Side-chain replacements in a minibinder directed at an L7Ae-family domain

The target was a bacterial protein containing a ribosomal protein L7Ae/L30e/S12e/Gadd45 domain, and the sequence used may cover only that domain.

Target sequence: MSAEDKTSPRESVRPFTPALSPAGGEGGVSPGAGKSVERLFPFVLRTRSLLVGRETLSRSKSKLHFVLITTDISENSRAQILNDFAHYPVVAHYTEADLEKFFGVKGTKVVGFTKSGLAQSIYAELKEHRINKPPASAA

The site lay mainly on two helical stretches of the target, S36 to T47 and G117 to E125. L40, F43 and L118 formed a hydrophobic patch, bordered by the charged R39, R46 and E125. The binder was a helical miniprotein of 82 residues.

Starting design: SRRRREARARIERRLDRLEEAFYARVQRRHDRLFPGGAGGAEALLRRFERYERILDREERRIRREGSDEALAELARLIEAIQ

Binding was never measured, and all structures and outcomes described here are computed predictions. In the starting model, the binder's first helix met the target through Y23, Q27 and D31, and its second through A41, L44, L45, F48, E49 and E52. Each trial was made on the best design up to that point, called the working design, and compared with it.

Trial 1 combined Y23Q and L45W. Binder Y23 had rested against target F43 and R46, and binder L45 against target R39 and L40. With these replacements, the modelled complex seemed much more loosely bound. No reliable pose emerged. Losing one aromatic ring or crowding in another could each have been responsible, and the trial did not separate them.

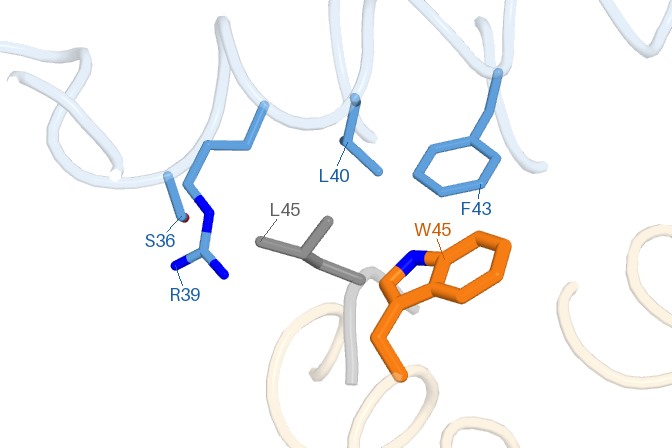
L45W beside target S36, R39, L40 and F43, with the old side chain in gray, the new one in orange and target residues in blue. Each close-up shows one of several predicted models, with close polar atoms joined by dashes; the text follows the consensus of the predictions, so the two can differ.

Trial 2 made the replacement F48A in the second helix, where the phenylalanine had touched target F43. Given F48A, the model expected greatly diminished binding. The binder could not be placed with confidence. Alanine leaves only a methyl group, so the contact between the aromatic rings was probably a mainstay of the interface.

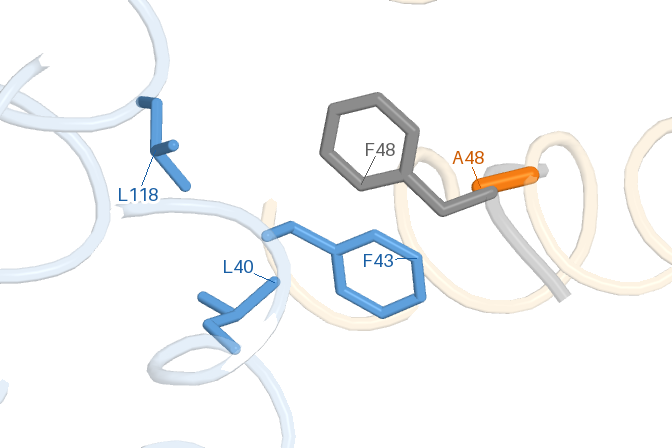
F48A with target L40, F43 and L118.

Trial 3 introduced L44F at a position that lay against target L40 and L118. The prediction suggested that L44F might render the binder less potent at binding than the working design. Its position on the target was uncertain. Both side chains are hydrophobic, so shape was the likely difficulty, with a rigid ring fitting poorly where a branched chain had sat.

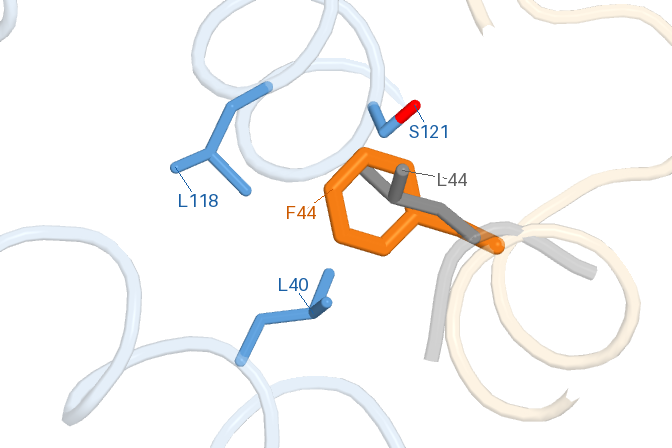
L44F with target L40, L118 and S121.

Trial 4 tested Y23E, replacing the tyrosine that met target F43 and R46. The predicted interaction between the target and this variant suffered severely, and no dependable pose was found. Although glutamate might in principle pair with R46, its charge apparently could not substitute for a broad ring lying against phenylalanine and arginine.

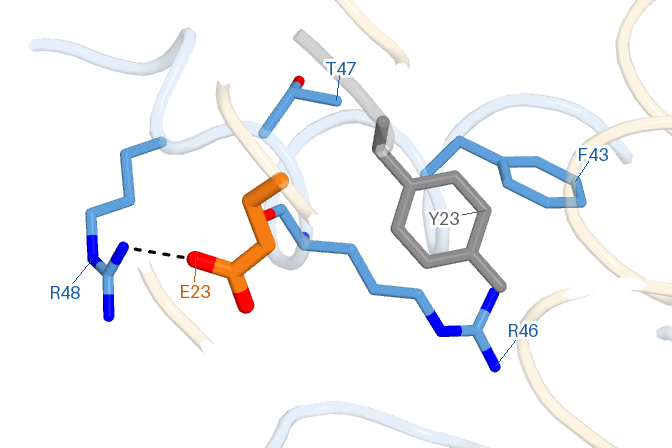
Y23E with target F43, R46, T47 and R48.

Trial 5 applied L45A to the leucine that contacted target R39 and L40. For the binder carrying L45A, the computed association was favored over that of the starting design, and this variant became the working design. Alanine still reached R39 and L40, the pose shifted, and binder E49 came to lie against target F43. A smaller side chain may have let the second helix settle more comfortably onto the patch.

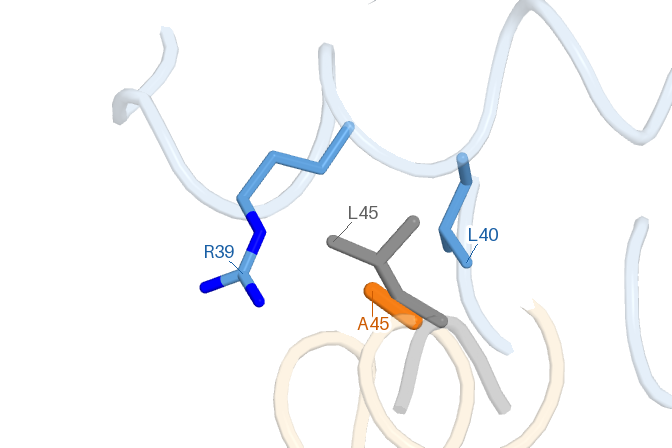
L45A with target R39 and L40.

Trial 6 paired F48I with R50K. In the working design, binder F48 now touched target F43, T47 and L118, while binder R50 touched target F16. With both replacements, the modelled complex seemed more loosely bound. The binder took a different pose, in which I48 reached only F43 and K50 had no lasting contact. The shorter reach of isoleucine was a plausible cause, although the lysine may have contributed.

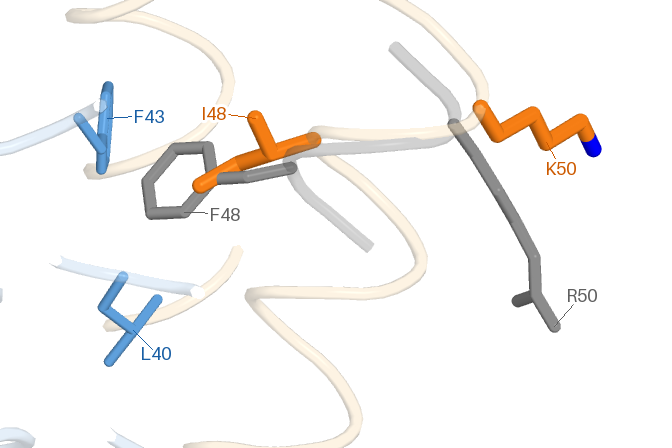
F48I and R50K with target L40 and F43.

Trial 7 placed G66L in a binder loop, at a residue with no consistent target contact. Given G66L, the model expected diminished binding. The leucine also stayed clear of the target. In a shifted pose, binder Q27 gained packing and a backbone hydrogen bond with target L118, and binder H30 a hydrogen bond to target S121. These gains did not explain the result; the loop may have needed the backbone freedom of glycine.

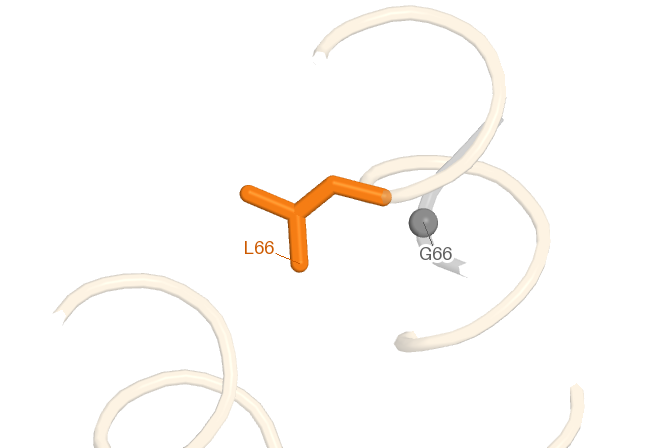
G66L, with no target residue near enough to be drawn.

Trial 8 combined H30L in the first helix with R47Q in the second. Neither original residue engaged the target steadily. The prediction suggested that the pair might render the binder far more potent at binding, and both replacements joined L45A in the working design. Neither new residue made a steady contact, but the pose shifted and binder Q27 gained a hydrogen bond to target S49. The effect was presumably indirect, perhaps through the binder's own packing or reduced positive charge near an arginine-bearing site, and could not be assigned to either replacement alone.

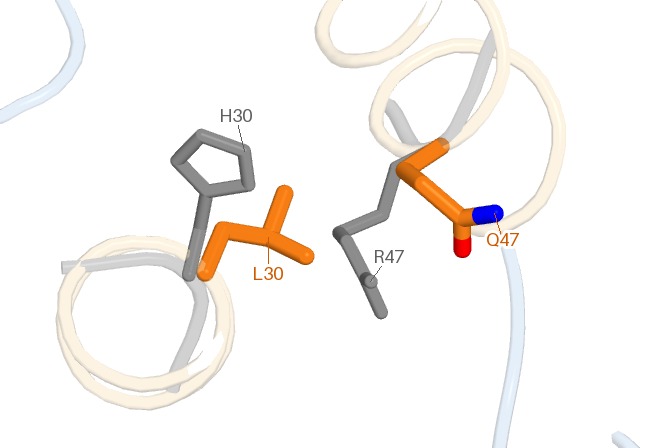
H30L and R47Q, with no target residue near enough to be drawn.

Trial 9 made the replacement A41L, where the alanine had nestled against target S36, V37 and E125. The predicted interaction between the target and the A41L variant suffered greatly. Leucine touched target L40 instead, the binder moved, and its A45 lost contact with L40. This end of the second helix probably approached the target too closely to accommodate a larger side chain.

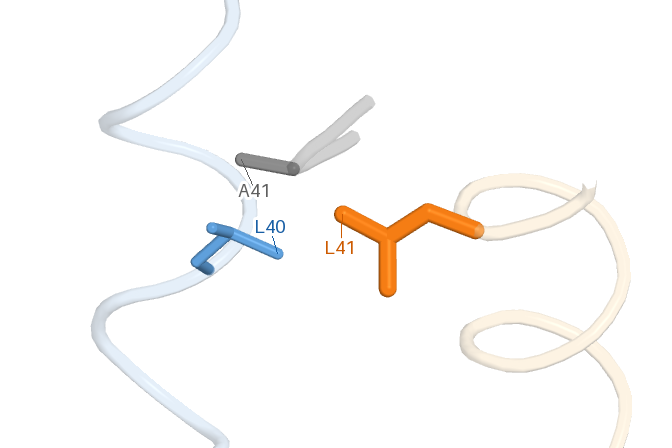
A41L with target L40.

Trial 10 joined Y51L to E52I. Binder Y51 had no regular partner on the target, whereas E52 lay against target F43 and formed a salt bridge with R46. For the binder carrying both, the computed association was strongly disfavored relative to the working design. L51 remained unengaged, and I52 kept the F43 contact without the salt bridge. As the pose shifted, binder Y23 left target F43 and binder Q27 lost its bond to target S49. Binder A41 gained contact with target L40, and binder E42 a salt bridge with target R39, evidently without making up the difference. Loss of the charge pair with R46 was a likely cause, though Y51L could not be excluded.

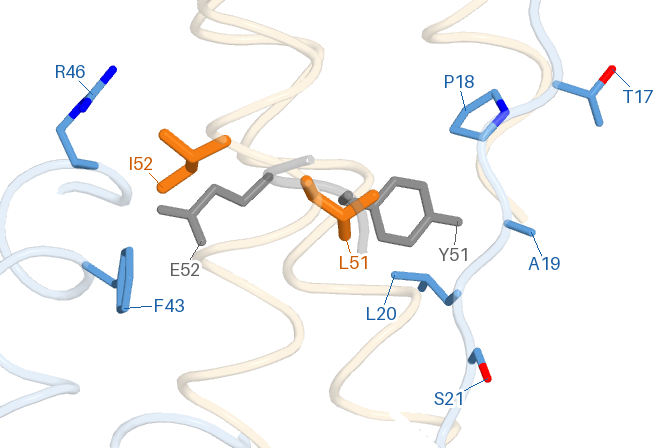
Y51L and E52I with target T17 to S21, F43 and R46.

Trial 11 combined A41R and F48M. The alanine had contacted target S36, V37 and E125, and the phenylalanine target F43, T47 and L118. With these replacements, the modelled complex seemed far more loosely bound. R41 formed a salt bridge with E125 but gave up S36 and V37, and M48 retained only F43. The shifted binder also lost the contacts of its Y23, Q27 and A45 with target F43, S49 and L40, respectively. A new charge pair apparently could not offset the poorer fit, to which either replacement may have contributed.

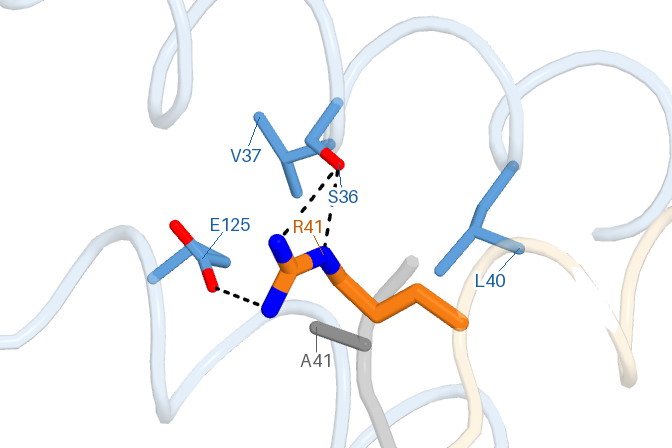
A41R with target S36, V37, L40 and E125.

Trial 12 introduced R50Y and Y51I at neighboring positions, neither of which held a steady target contact in the working design. Given this pair, the model expected diminished binding. Both new side chains met target P18, outside the main site. The pose shifted, bringing binder F22 and R29 against target F16 and L20, respectively, and giving binder Q27 a hydrogen bond to target T47, while binder F48 lost target L118. The peripheral contacts may have come at the expense of more valuable central packing.

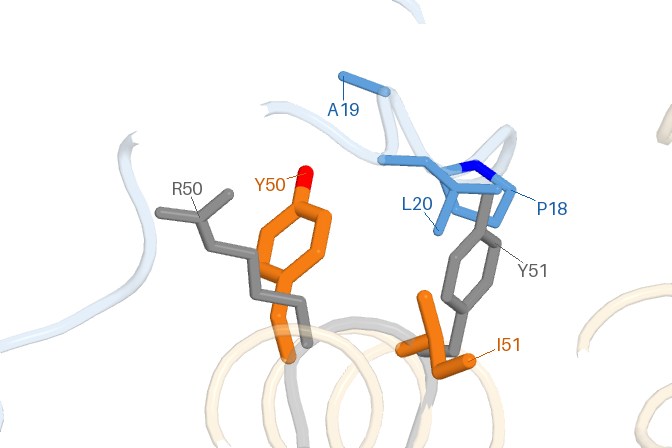
R50Y and Y51I with target P18, A19 and L20.

Trial 13 tested Y23Q alone. The tyrosine by then lay against target F43, R46 and T47 and was hydrogen bonded to R46. The prediction suggested that Y23Q might render the binder much less potent at binding. No trustworthy pose was obtained. Glutamine can form hydrogen bonds but, like glutamate, lacks a ring, which pointed to the aromatic surface as the important feature.

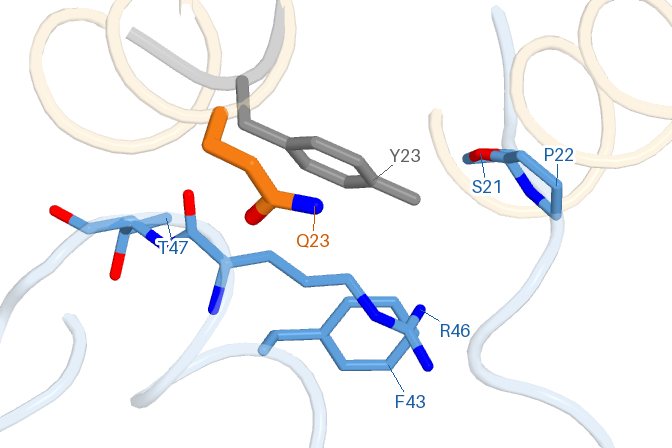
Y23Q with target S21, P22, F43, R46 and T47.

Trial 14 paired E52R with D56H. Binder E52 had touched target F43 and paired with R46, while binder D56 had no persistent contact. The predicted interaction between the target and this variant suffered heavily, and the binding pose was left unresolved. An arginine facing target R46 would be expected to turn attraction into repulsion, although the share of D56H was unknown.

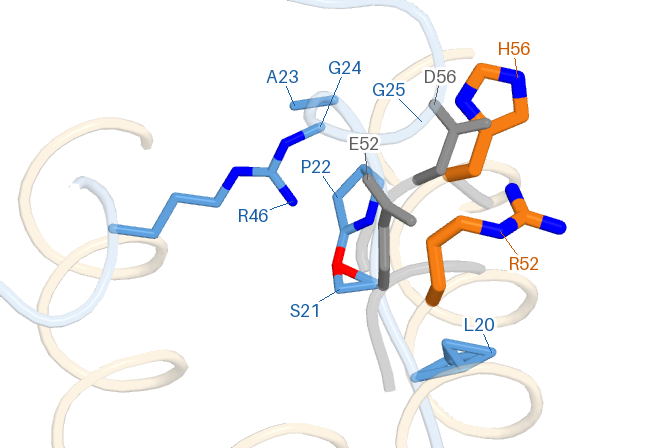
E52R and D56H with target L20 to G25 and R46.

Trial 15 combined A45L, restoring the original leucine, with Q47K. Binder A45 had sat against target R39 and L40, and binder Q47 had no stable contact. For the binder carrying both, the computed association was strongly disfavored relative to the working design. The model settled on no clear pose. Renewed crowding at position 45 would agree with trial 5, but the return of positive charge at position 47 may also have mattered.

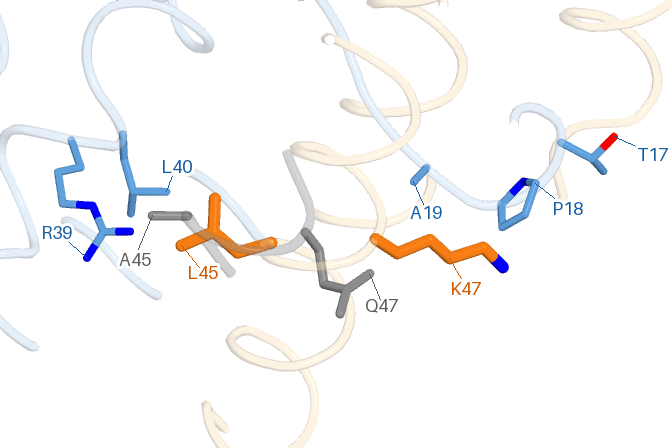
A45L and Q47K with target T17, P18, A19, R39 and L40.

Trial 16 joined Y23W to A80H. The tyrosine had contacted target F43, R46 and T47, with a hydrogen bond to R46, while A80, in the binder's third helix, made no steady contact. With these replacements, the modelled complex seemed about as tightly bound, and the working design was left unchanged. Despite a shift in pose, W23 covered the same target residues without the hydrogen bond, and H80 remained unengaged. This supported the inference that a ring mattered more at position 23 than the hydrogen bond did.

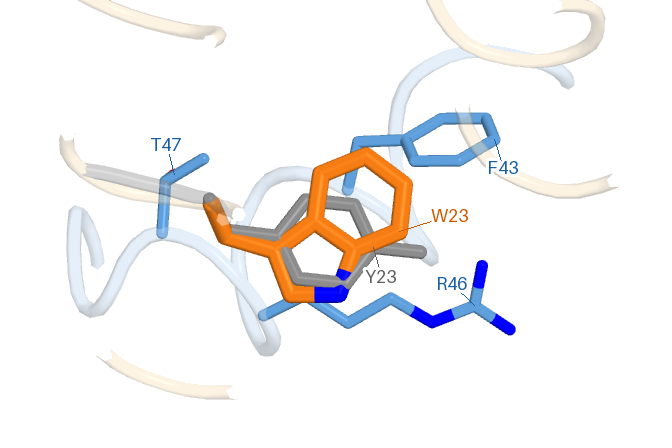
Y23W with target F43, R46 and T47.

Trial 17 combined F48I and D56Q. Binder F48 had spanned target F43, T47 and L118, and binder D56 had no regular partner. Given this pair, the model expected diminished binding. I48 again reached only F43, and Q56 made no lasting contact. In the shifted pose, binder V26 gained target F43, but binder E49 and E52 lost it, and binder A45 lost target L40. Although the replacements were not separated, the resemblance to trial 6 suggested that isoleucine could not fill the role of the ring.

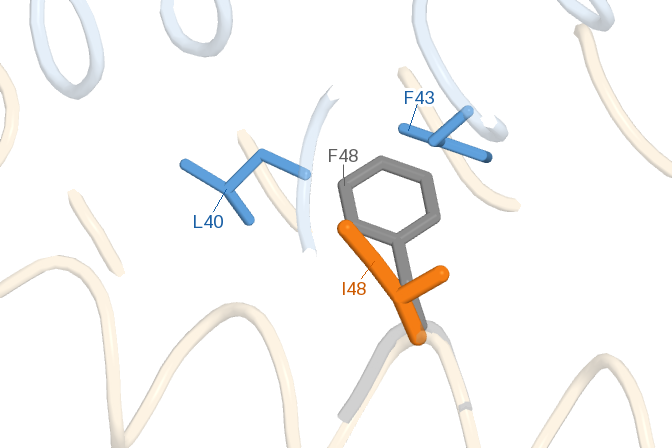
F48I with target L40 and F43.

The best design overall was that of trial 8, carrying H30L, L45A and R47Q. It was predicted to bind far better than the starting design, and its interface was modelled with confidence.

Final design: SRRRREARARIERRLDRLEEAFYARVQRRLDRLFPGGAGGAEALARQFERYERILDREERRIRREGSDEALAELARLIEAIQ

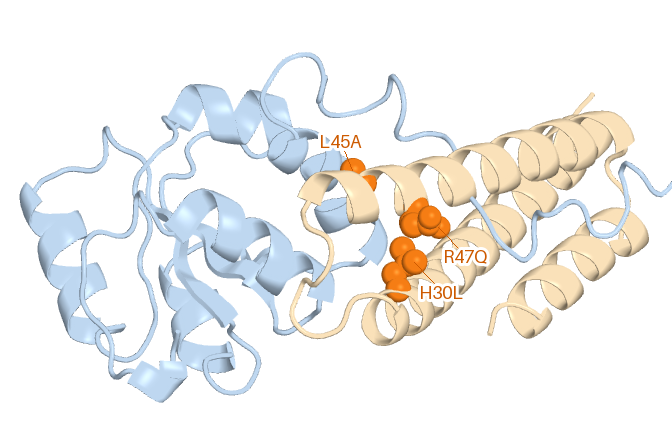
The whole final complex, with the target in pale blue, the binder in pale orange and the side chains that differ from the start as orange spheres.

The predictions favored a binder with aromatic side chains at positions 23 and 48, both against target F43. Tyrosine or tryptophan served at 23, where glutamine and glutamate did not, and every variant lacking phenylalanine at 48 fared worse. Leucine was preferred to phenylalanine at binder position 44, against target L40 and L118, and alanine to larger residues at 41 and 45. Around this center, binder E49 and E52 paired with target R39 and R46, and both variants that lost E52 fared much worse, though each carried a second replacement. The final model also held a salt bridge from binder E20 to target R48, and hydrogen bonds from binder Q27 to target S49, from binder D31 to the backbone of target G117, and from the backbone of binder G36 and G37 to target Q120; none of these positions was varied. Away from direct contact, the predictions favored L30 and Q47 together and glycine at 66. They argued against adding bulk where the second helix approached the target, removing the acid opposite target R46, or trading central packing for contacts at the periphery.